How can a small helical protein grip a surface where oily and charged groups lie side by side? This site on the OmpR/PhoB-type domain-containing protein of Dictyobacter vulcani mixes methionines and aromatic rings with acidic and basic loop residues, and burying a polar group costs energy unless it finds a partner. All structures and binding effects here are computed, not measured in a laboratory.

Target: MITHMPLHTARNTDFTYAGLHITMNETWQKFLFNGCTIPLTPTEYRLCVAFFQQYLSENKKPIMHHDTWIMLSYINTTKLQMRIGLASKQLLRKHISNTNGKLAPFALQIKTFEQGYILLINTPQES

Starting binder: ALEELRELFASTPEDRIDVDRARDLLIRYAAENYDPDTAGAMERLARSQSRRHVLRTARDVLEAN

In silico complex, binder last:
């Protein structure tokens, strides 16, 4: 309801890449992809925030191709563990696997690369 | 590195572009514009990409800037 210009209290970050519209809602800890809410656990939400905030801090430039995939962001394993509050690398791998299952419909994947993880997006097939 | 990449694509037809030069310029661009962890990952990816993907990446970089 409108009492103090509630728009300035909204905690949404919106951006678009390759036709995929992404919204991060901090108040409800939810992601929307093309307006569709993805049911993420708190840890899975923090994983997505970490990778998309890294992408946004790097000026939203998807820079390297990896076959049909495009790297959006990279985070070193230790830094990722600190950002999401996980001490176990085994638990990190499990949460990433679960997150990937939920991101797959949107052609997104978090993949191990050397000493960290990369967020990738696949080229749309219908293009 | 960005301006050198821009000049390379402006002065040379894409089918004649030296991919090793484009690859080196992308690696330098990454070192100039990203944190060290990200720049290192970009370097290793750029060294493994095919000619087609390197040139597409370079085009994407130029369009983003």
């Amino acid at each position: 309801m409108i009492t103090h210009m509630p728009l300035h209290t909204a905690r949404n970050t919106d951006f678009t890449y390759a036709g995929l519209h992404i919204t991060m809602n901090e108040t409800w800890q939810k992601f929307l992809f093309n307006g569709c809410t993805i049911p993420l656990t708190p840890t899975e939400y923090r994983l997505c925030v970490a990778f998309f905030q890294q992408y946004l801090s790097e000026n939203k430039k998807p820079i390297m191709h990896h076959d049909t995939w495009i790297m959006l962001s990279y985070i070193n394993t230790t830094k990722l563990q600190m950002r999401i509050g996980l001490a176990s690398k085994q638990l990190l791998r499990k949460h990433i696997s679960n997150t990937n299952g939920k991101l797959a419909p949107f052609a997104l994947q978090i993949k191990t690369f050397e000493q960290g993880y990369i967020l990738l997006i696949n080229t749309p097939q219908e293009s | 590195a960005l301006e050198e990449l821009r000049e390379l694509f402006a002065s040379t037809p894409e089918d004649r572009i030296d991919v090793d030069r484009a690859r080196d310029l992308l690696i330098r661009y990454a070192a100039e514009n990203y944190d060290p962890d990200t720049a290192g990952a970009m370097e290793r990816l750029a060294r493994s990409q095919s000619r087609r993907h390197v040139l597409r990446t370079a085009r994407d970089v130029l369009e983003a800037n």

Each variant is compared with the baseline, the best design so far. Substituted residues always belong to the binder, and the residues they contact to the target.

## Variant 1

Problem: Tyr34, in a loop, rests against the target's Glu58 and Lys61, while Leu45 in helix 3 touches Met64, His66, Met71 and Phe113. What does Tyr34Asp/Leu45Tyr do?

Solution: Binding is far less likely, by the model, and no reliable pose emerges. Aspartate may repel Glu58, or tyrosine may crowd leucine's largely nonpolar seat.

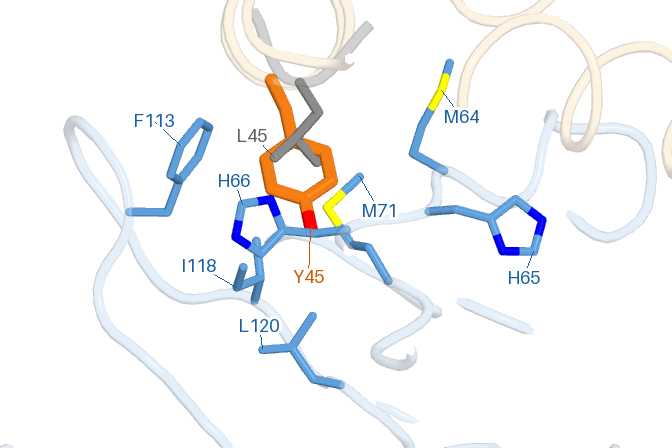
Leu45Tyr near target Met64, Met71 and Phe113, with the old side chain gray, the new one orange and target residues blue. The close-ups each come from a single predicted structure, whose polar contacts are dashed; the text counts only contacts that most of the models share.

## Variant 2

Problem: In helix 3, Ala41 meets the target's Tyr74 and Phe113, and Met42 meets Met64 and Met71. How does Ala41Val/Met42Ile fare?

Solution: Predicted binding is weaker. Val41 adds Met71, but Ile42 loses Met64, and binder Arg44 leaves Phe113. Side chains that branch near the backbone may fit this helix face poorly.

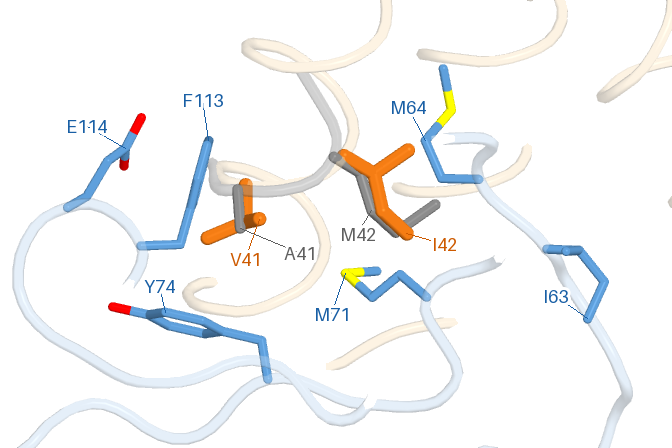
Ala41Val/Met42Ile beside target Met64, Met71, Tyr74 and Phe113.

## Variant 3

Problem: Tyr34 lies against target Glu58 and Lys61, and the loop residue Gln49 hydrogen-bonds to the His65 backbone. What follows from Tyr34Phe/Gln49Phe?

Solution: The pair is predicted to stabilize the complex and enters the baseline. Phe34 adds Lys60 and Pro62, while Phe49 covers Met64, His65 and His66. Either ring may help by burying more surface, since even lysine offers a hydrocarbon stem.

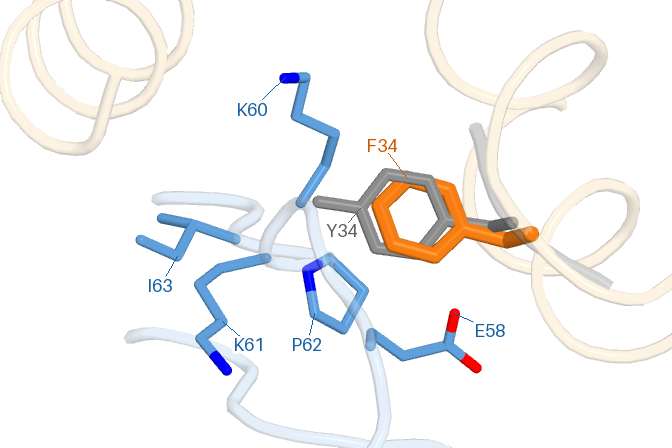
Tyr34Phe with target Glu58, Lys60, Lys61 and Pro62.

## Variant 4

Problem: Leu2 in helix 1 grazes target Lys60, and Met42 now sits on Pro62 and Met64. What about Leu2Met/Met42Asp?

Solution: Predicted binding is much weaker, with no dependable placement of the binder. The likelier cause is a charge set against nonpolar partners at position 42, though Leu2Met is not tested alone.

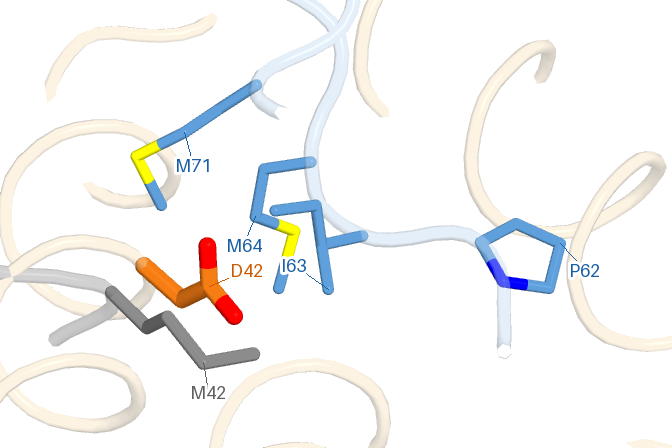
Met42Asp near target Pro62, Met64 and Met71.

## Variant 5

Problem: Asp35, in a loop near target Glu58, hydrogen-bonds to Gln54 and pairs with Lys79. Leu45 contacts Met64, Trp69 and Phe113. What happens with Asp35Tyr/Leu45Ala?

Solution: The change is predicted to destabilize the complex severely, leaving the pose uncertain. Tyrosine cannot form the salt bridge, and alanine probably leaves a hydrophobic hollow unfilled.

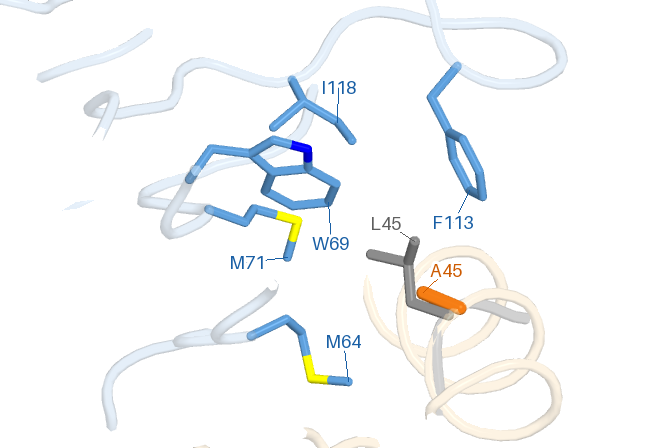
Leu45Ala, laid onto the earlier design's pose, with target Met64, Trp69 and Phe113.

## Variant 6

Problem: Tyr29 in helix 2 touches target Lys60 and bonds to the Lys61 backbone. Phe34 lies along the Glu58 loop, and His53 in helix 4 touches His66 and hydrogen-bonds to Asp67. What does Tyr29Phe/Phe34Met/His53Val do?

Solution: Predicted binding is about the same, so the baseline stays. Met34 keeps the ring's partners, suggesting that nonpolar bulk suffices. The hydrogen bonds from 29 and 53 vanish, perhaps offset by new contacts, including binder Asn65 with the target's Lys61 backbone.

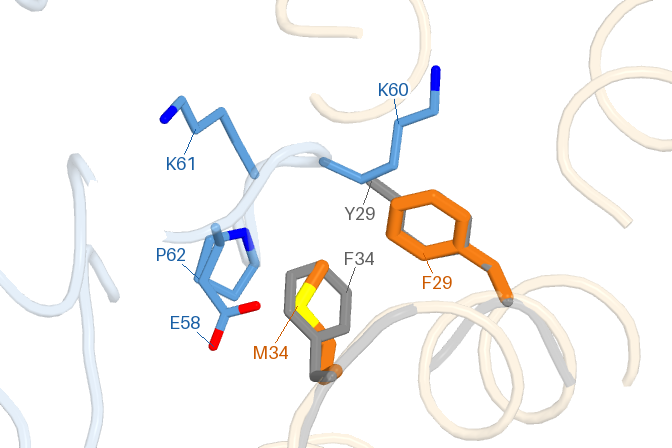
Phe34Met and Tyr29Phe beside target Glu58, Lys60, Lys61 and Pro62.

## Variant 7

Problem: Ala41 faces target Tyr74 and Phe113, while Val61 in helix 4 only brushes Ile63. How does Ala41Arg/Val61Leu compare?

Solution: The variant is much less likely to bind, by the model, and finds no convincing pose. A long, charged arginine may not fit where a methyl group sits, although Leu61 could contribute.

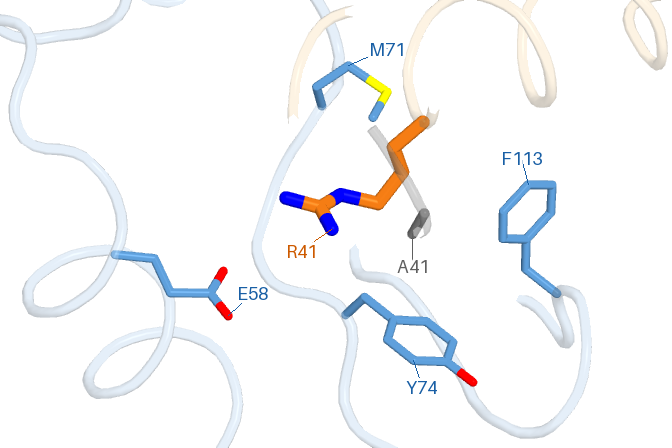
Ala41Arg near target Met71, Tyr74 and Phe113.

## Variant 8

Problem: Asp24 in helix 2 has no lasting target contact. Asp35 engages Gln54 and Lys79, and His53 engages His66 and Asp67. What comes of Asp24Glu/Asp35Glu/His53Ser?

Solution: Predicted binding is stronger, and all three join the baseline. Ser53 keeps the hydrogen bonds to Asp67, and Glu35 keeps Gln54 but loses Lys79. Binder Thr38 gains a hydrogen bond to Glu58, and Leu45 reaches Ile118. The binder may seat better, but no single substitution can be credited.

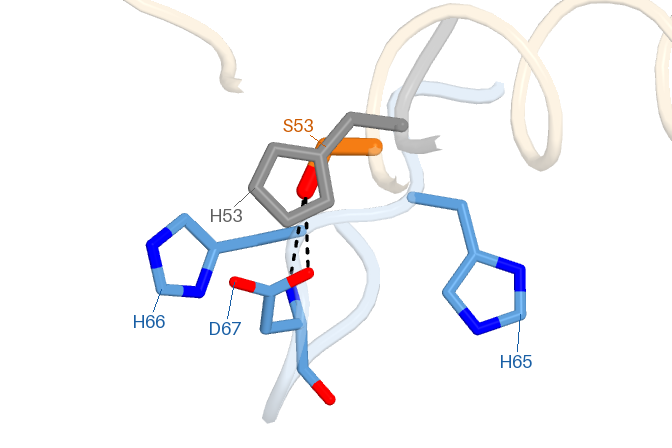
His53Ser with target His65, His66 and Asp67.

## Variant 9

Problem: Tyr29 leans on target Lys60, and Met42 on Pro62 and Met64. What is the effect of Tyr29Phe/Met42Phe?

Solution: Predicted binding is far weaker. Both rings keep these partners, so the contacts explain little, though binder Leu45 loses Ile118. Since Tyr29Phe appears in the neutral variant 6, suspicion falls on a rigid ring replacing flexible Met42.

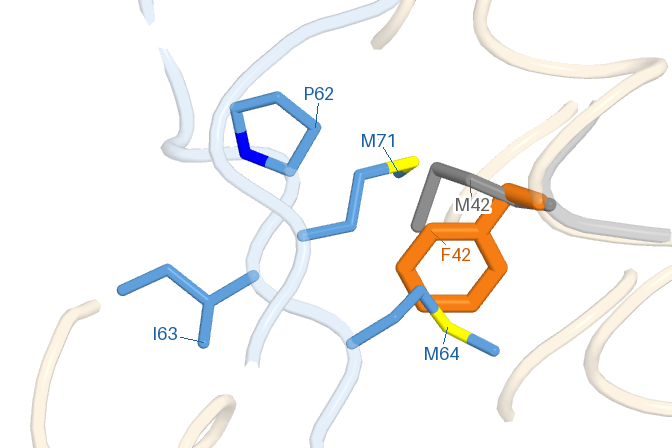
Met42Phe beside target Pro62, Ile63, Met64 and Met71.

## Variant 10

Problem: Glu35 hydrogen-bonds to target Gln54, close to Glu58. Arg56 in helix 4 lies on His65 and bonds to the Asp67 backbone. What does Glu35Val/Arg56Asp bring?

Solution: It is predicted to destabilize the complex greatly. Both hydrogen bonds disappear, and binder Ser53 loses its bond to the Asp67 side chain. Valine cannot replace a polar contact, and Asp56 may repel Asp67.

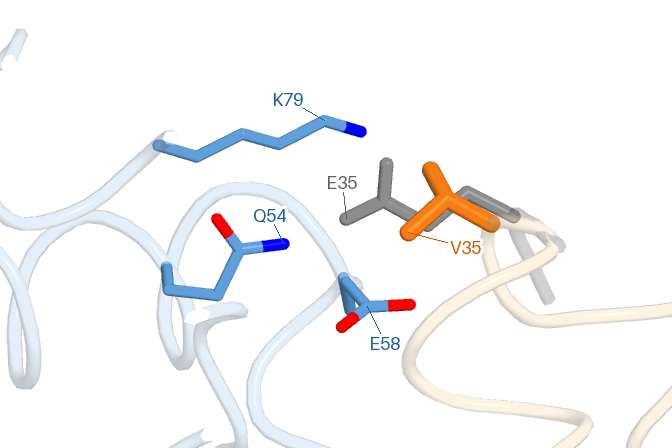
Glu35Val with target Gln54, Glu58 and Lys79.

## Variant 11

Problem: Asp37 in helix 3 touches target Tyr74 and pairs with Lys79. Phe49 spans Met64, His65, His66 and Trp69, while Arg56 meets His65 and Asp67. How does Asp37Lys/Phe49Leu/Arg56Ile fare?

Solution: By the model, binding becomes far less likely. Lys37 touches Asn76 instead, Leu49 retains only His66, and Ile56 only His65. The lost salt bridge, packing and hydrogen bond could each matter.

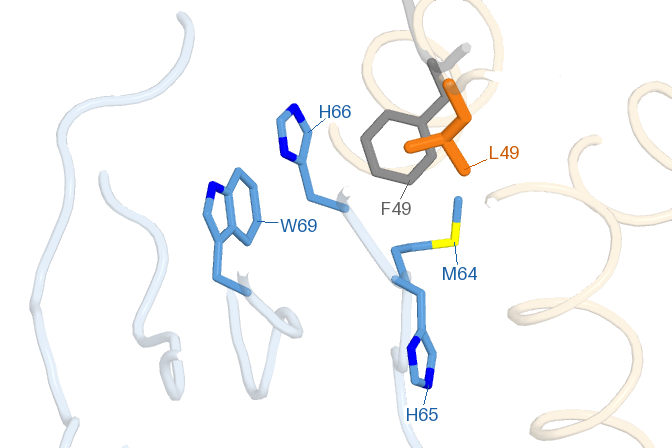
Phe49Leu near target Met64, His65, His66 and Trp69.

## Variant 12

Problem: Ala41 touches target Tyr74 and Phe113. A helical turn away, Arg44 rests on Phe113 and forms a salt bridge with Glu114. What about Ala41Leu/Arg44Tyr?

Solution: Predicted binding is weaker. Tyr44 keeps the packing but not the charge pair. Leu41 trades Phe113 for Met71 and Ile118, while binder Leu45 loses Ile118, suggesting that added bulk displaces a neighbor.

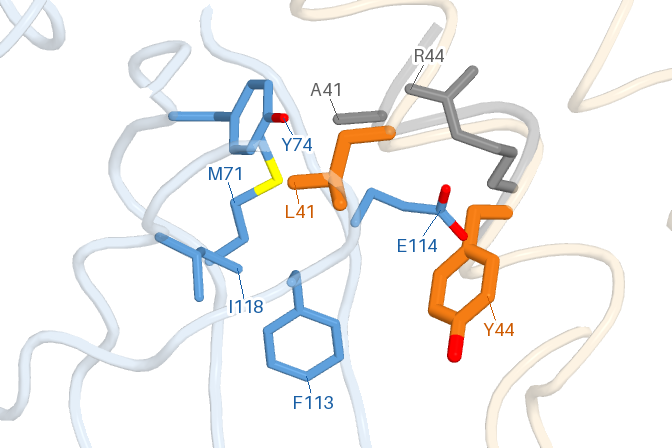
Ala41Leu/Arg44Tyr with target Met71, Tyr74, Phe113, Glu114 and Ile118.

## Variant 13

Problem: Phe34 covers target Glu58, Lys60, Lys61 and Pro62. Thr38 in helix 3 bonds to Glu58 and touches Pro62. What follows from Phe34Asn/Thr38Trp?

Solution: The model makes binding much less likely. Asn34 hydrogen-bonds to Glu58 and the Lys60 backbone, and Trp38 stretches from Pro62 to Tyr74. Yet binder Met42 loses Pro62, and Leu45 loses Trp69 and Ile118. Tryptophan may wedge the surfaces apart, and asparagine offers less nonpolar cover.

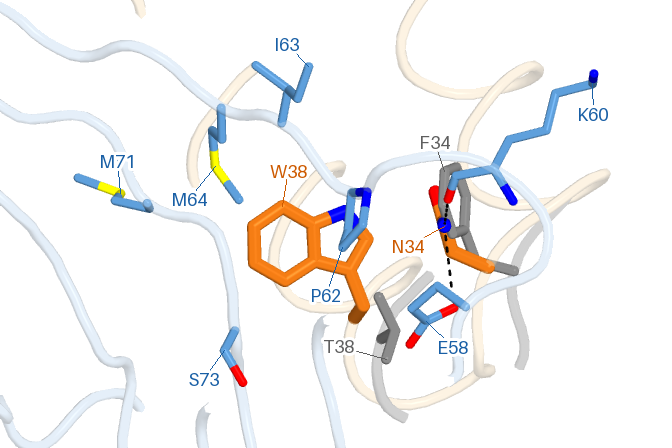
Thr38Trp and Phe34Asn among target Glu58, Lys60, Pro62, Met64 and Met71.

## Variant 14

Problem: Along helix 3, Thr38 meets target Glu58 and Pro62, Met42 meets Pro62 and Met64, and Ala46 skims Met64. What does Thr38Ser/Met42Gly/Ala46Met do?

Solution: Predicted binding is much weaker. Ser38 keeps Glu58 but loses Pro62, and Gly42 scarcely reaches Met64. Met46 does contact Met64, but apparently cannot make up for the lost packing, and glycine may also loosen the helix.

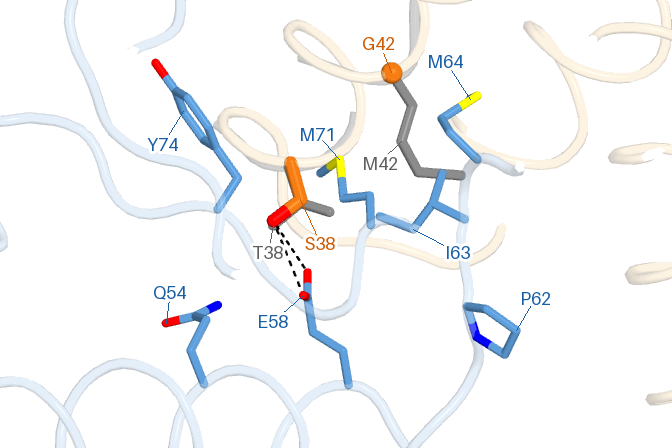
Thr38Ser and Met42Gly near target Glu58, Pro62 and Met64.

## Variant 15

Problem: Asp20 in helix 2 makes no persistent target contact. Asp60 in helix 4 touches Ile63 and hydrogen-bonds to His65. How does Asp20Glu/Asp60Ser compare?

Solution: The variant is more likely to bind, by the model, and becomes the baseline. Ser60 keeps the hydrogen bond and also nestles against His65. Binder Ser50 gains a bond to Asp67, and Ser53 one to the His65 backbone, though Arg56 loses its bond to Asp67. A small, neutral side chain may let the helix settle closer, but Glu20 could act indirectly.

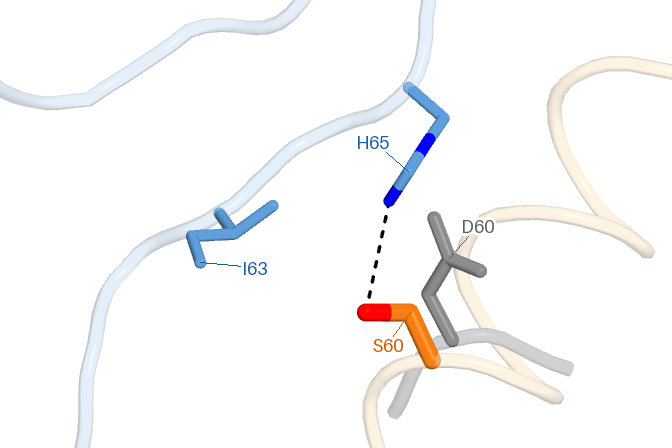
Asp60Ser beside target Ile63 and His65.

## Variant 16

Problem: Glu35 sits near the like-charged target Glu58, and Ala46 hardly touches Met64. What comes of Glu35Lys/Ala46Phe?

Solution: The pair is predicted to destabilize the complex sharply. Lys35 touches Glu58 and makes a backbone hydrogen bond with it, but no salt bridge. Phe46 meets Met64, while binder Asp37 loses Tyr74, Thr38 loses Pro62 and Ala41 loses Phe113. Either substitution may be shifting helix 3.

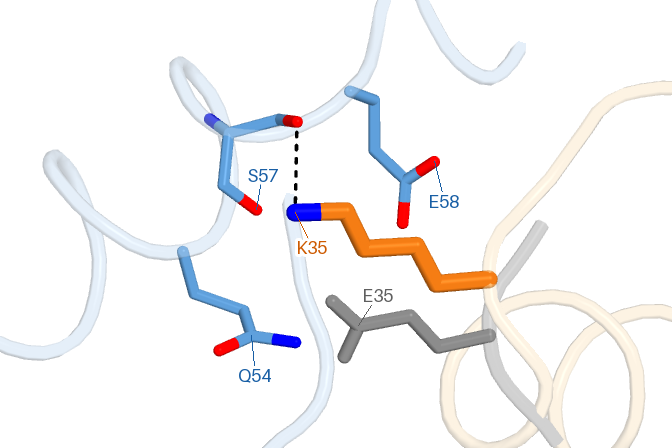
Glu35Lys with target Gln54, Ser57 and Glu58.

## What this target wants

The best design is variant 15, carrying Asp20Glu/Asp24Glu/Tyr34Phe/Asp35Glu/Gln49Phe/His53Ser/Asp60Ser. Its predicted binding is far stronger than the starting binder's, and its interface is modelled with confidence.

Final binder: ALEELRELFASTPEDRIDVERARELLIRYAAENFEPDTAGAMERLARSFSRRSVLRTARSVLEAN

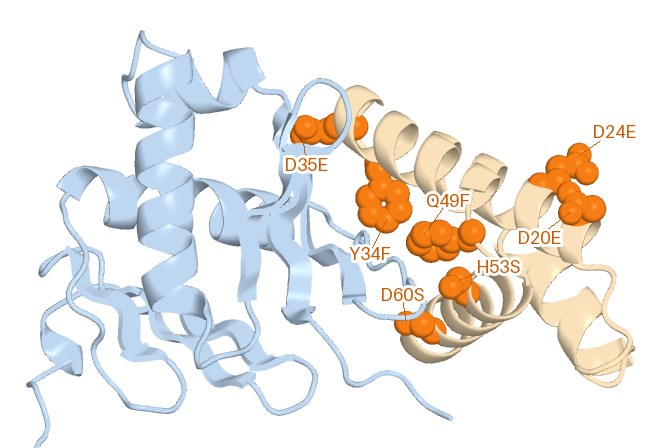
The final complex, with the target pale blue, the binder pale orange and side chains that differ from the start as orange spheres.

Because substitutions come in groups, preferences at single positions are inferences. The predictions favor a fitted nonpolar center: binder Leu45 against target Met64, Trp69, Phe113 and Ile118, flexible Met42 on Pro62 and Met64, and small alanines at 41 and 46. Flanking it, they favor phenylalanine at 49 and a sizable nonpolar residue at 34.

At the rim, they favor binder Asp37 paired with target Lys79, Arg44 with Glu114, and Thr38 bonded to Glu58, while keeping an acid at 35 and arginine at 56. Serines at 50, 53 and 60, along with Thr57, suit the target's His65 and Asp67.

They disfavor charges in the center, small polar residues at 34, added bulk at 38, 41 or 46, and reshaping Met42 or Leu45, even when the new side chain makes contacts of its own.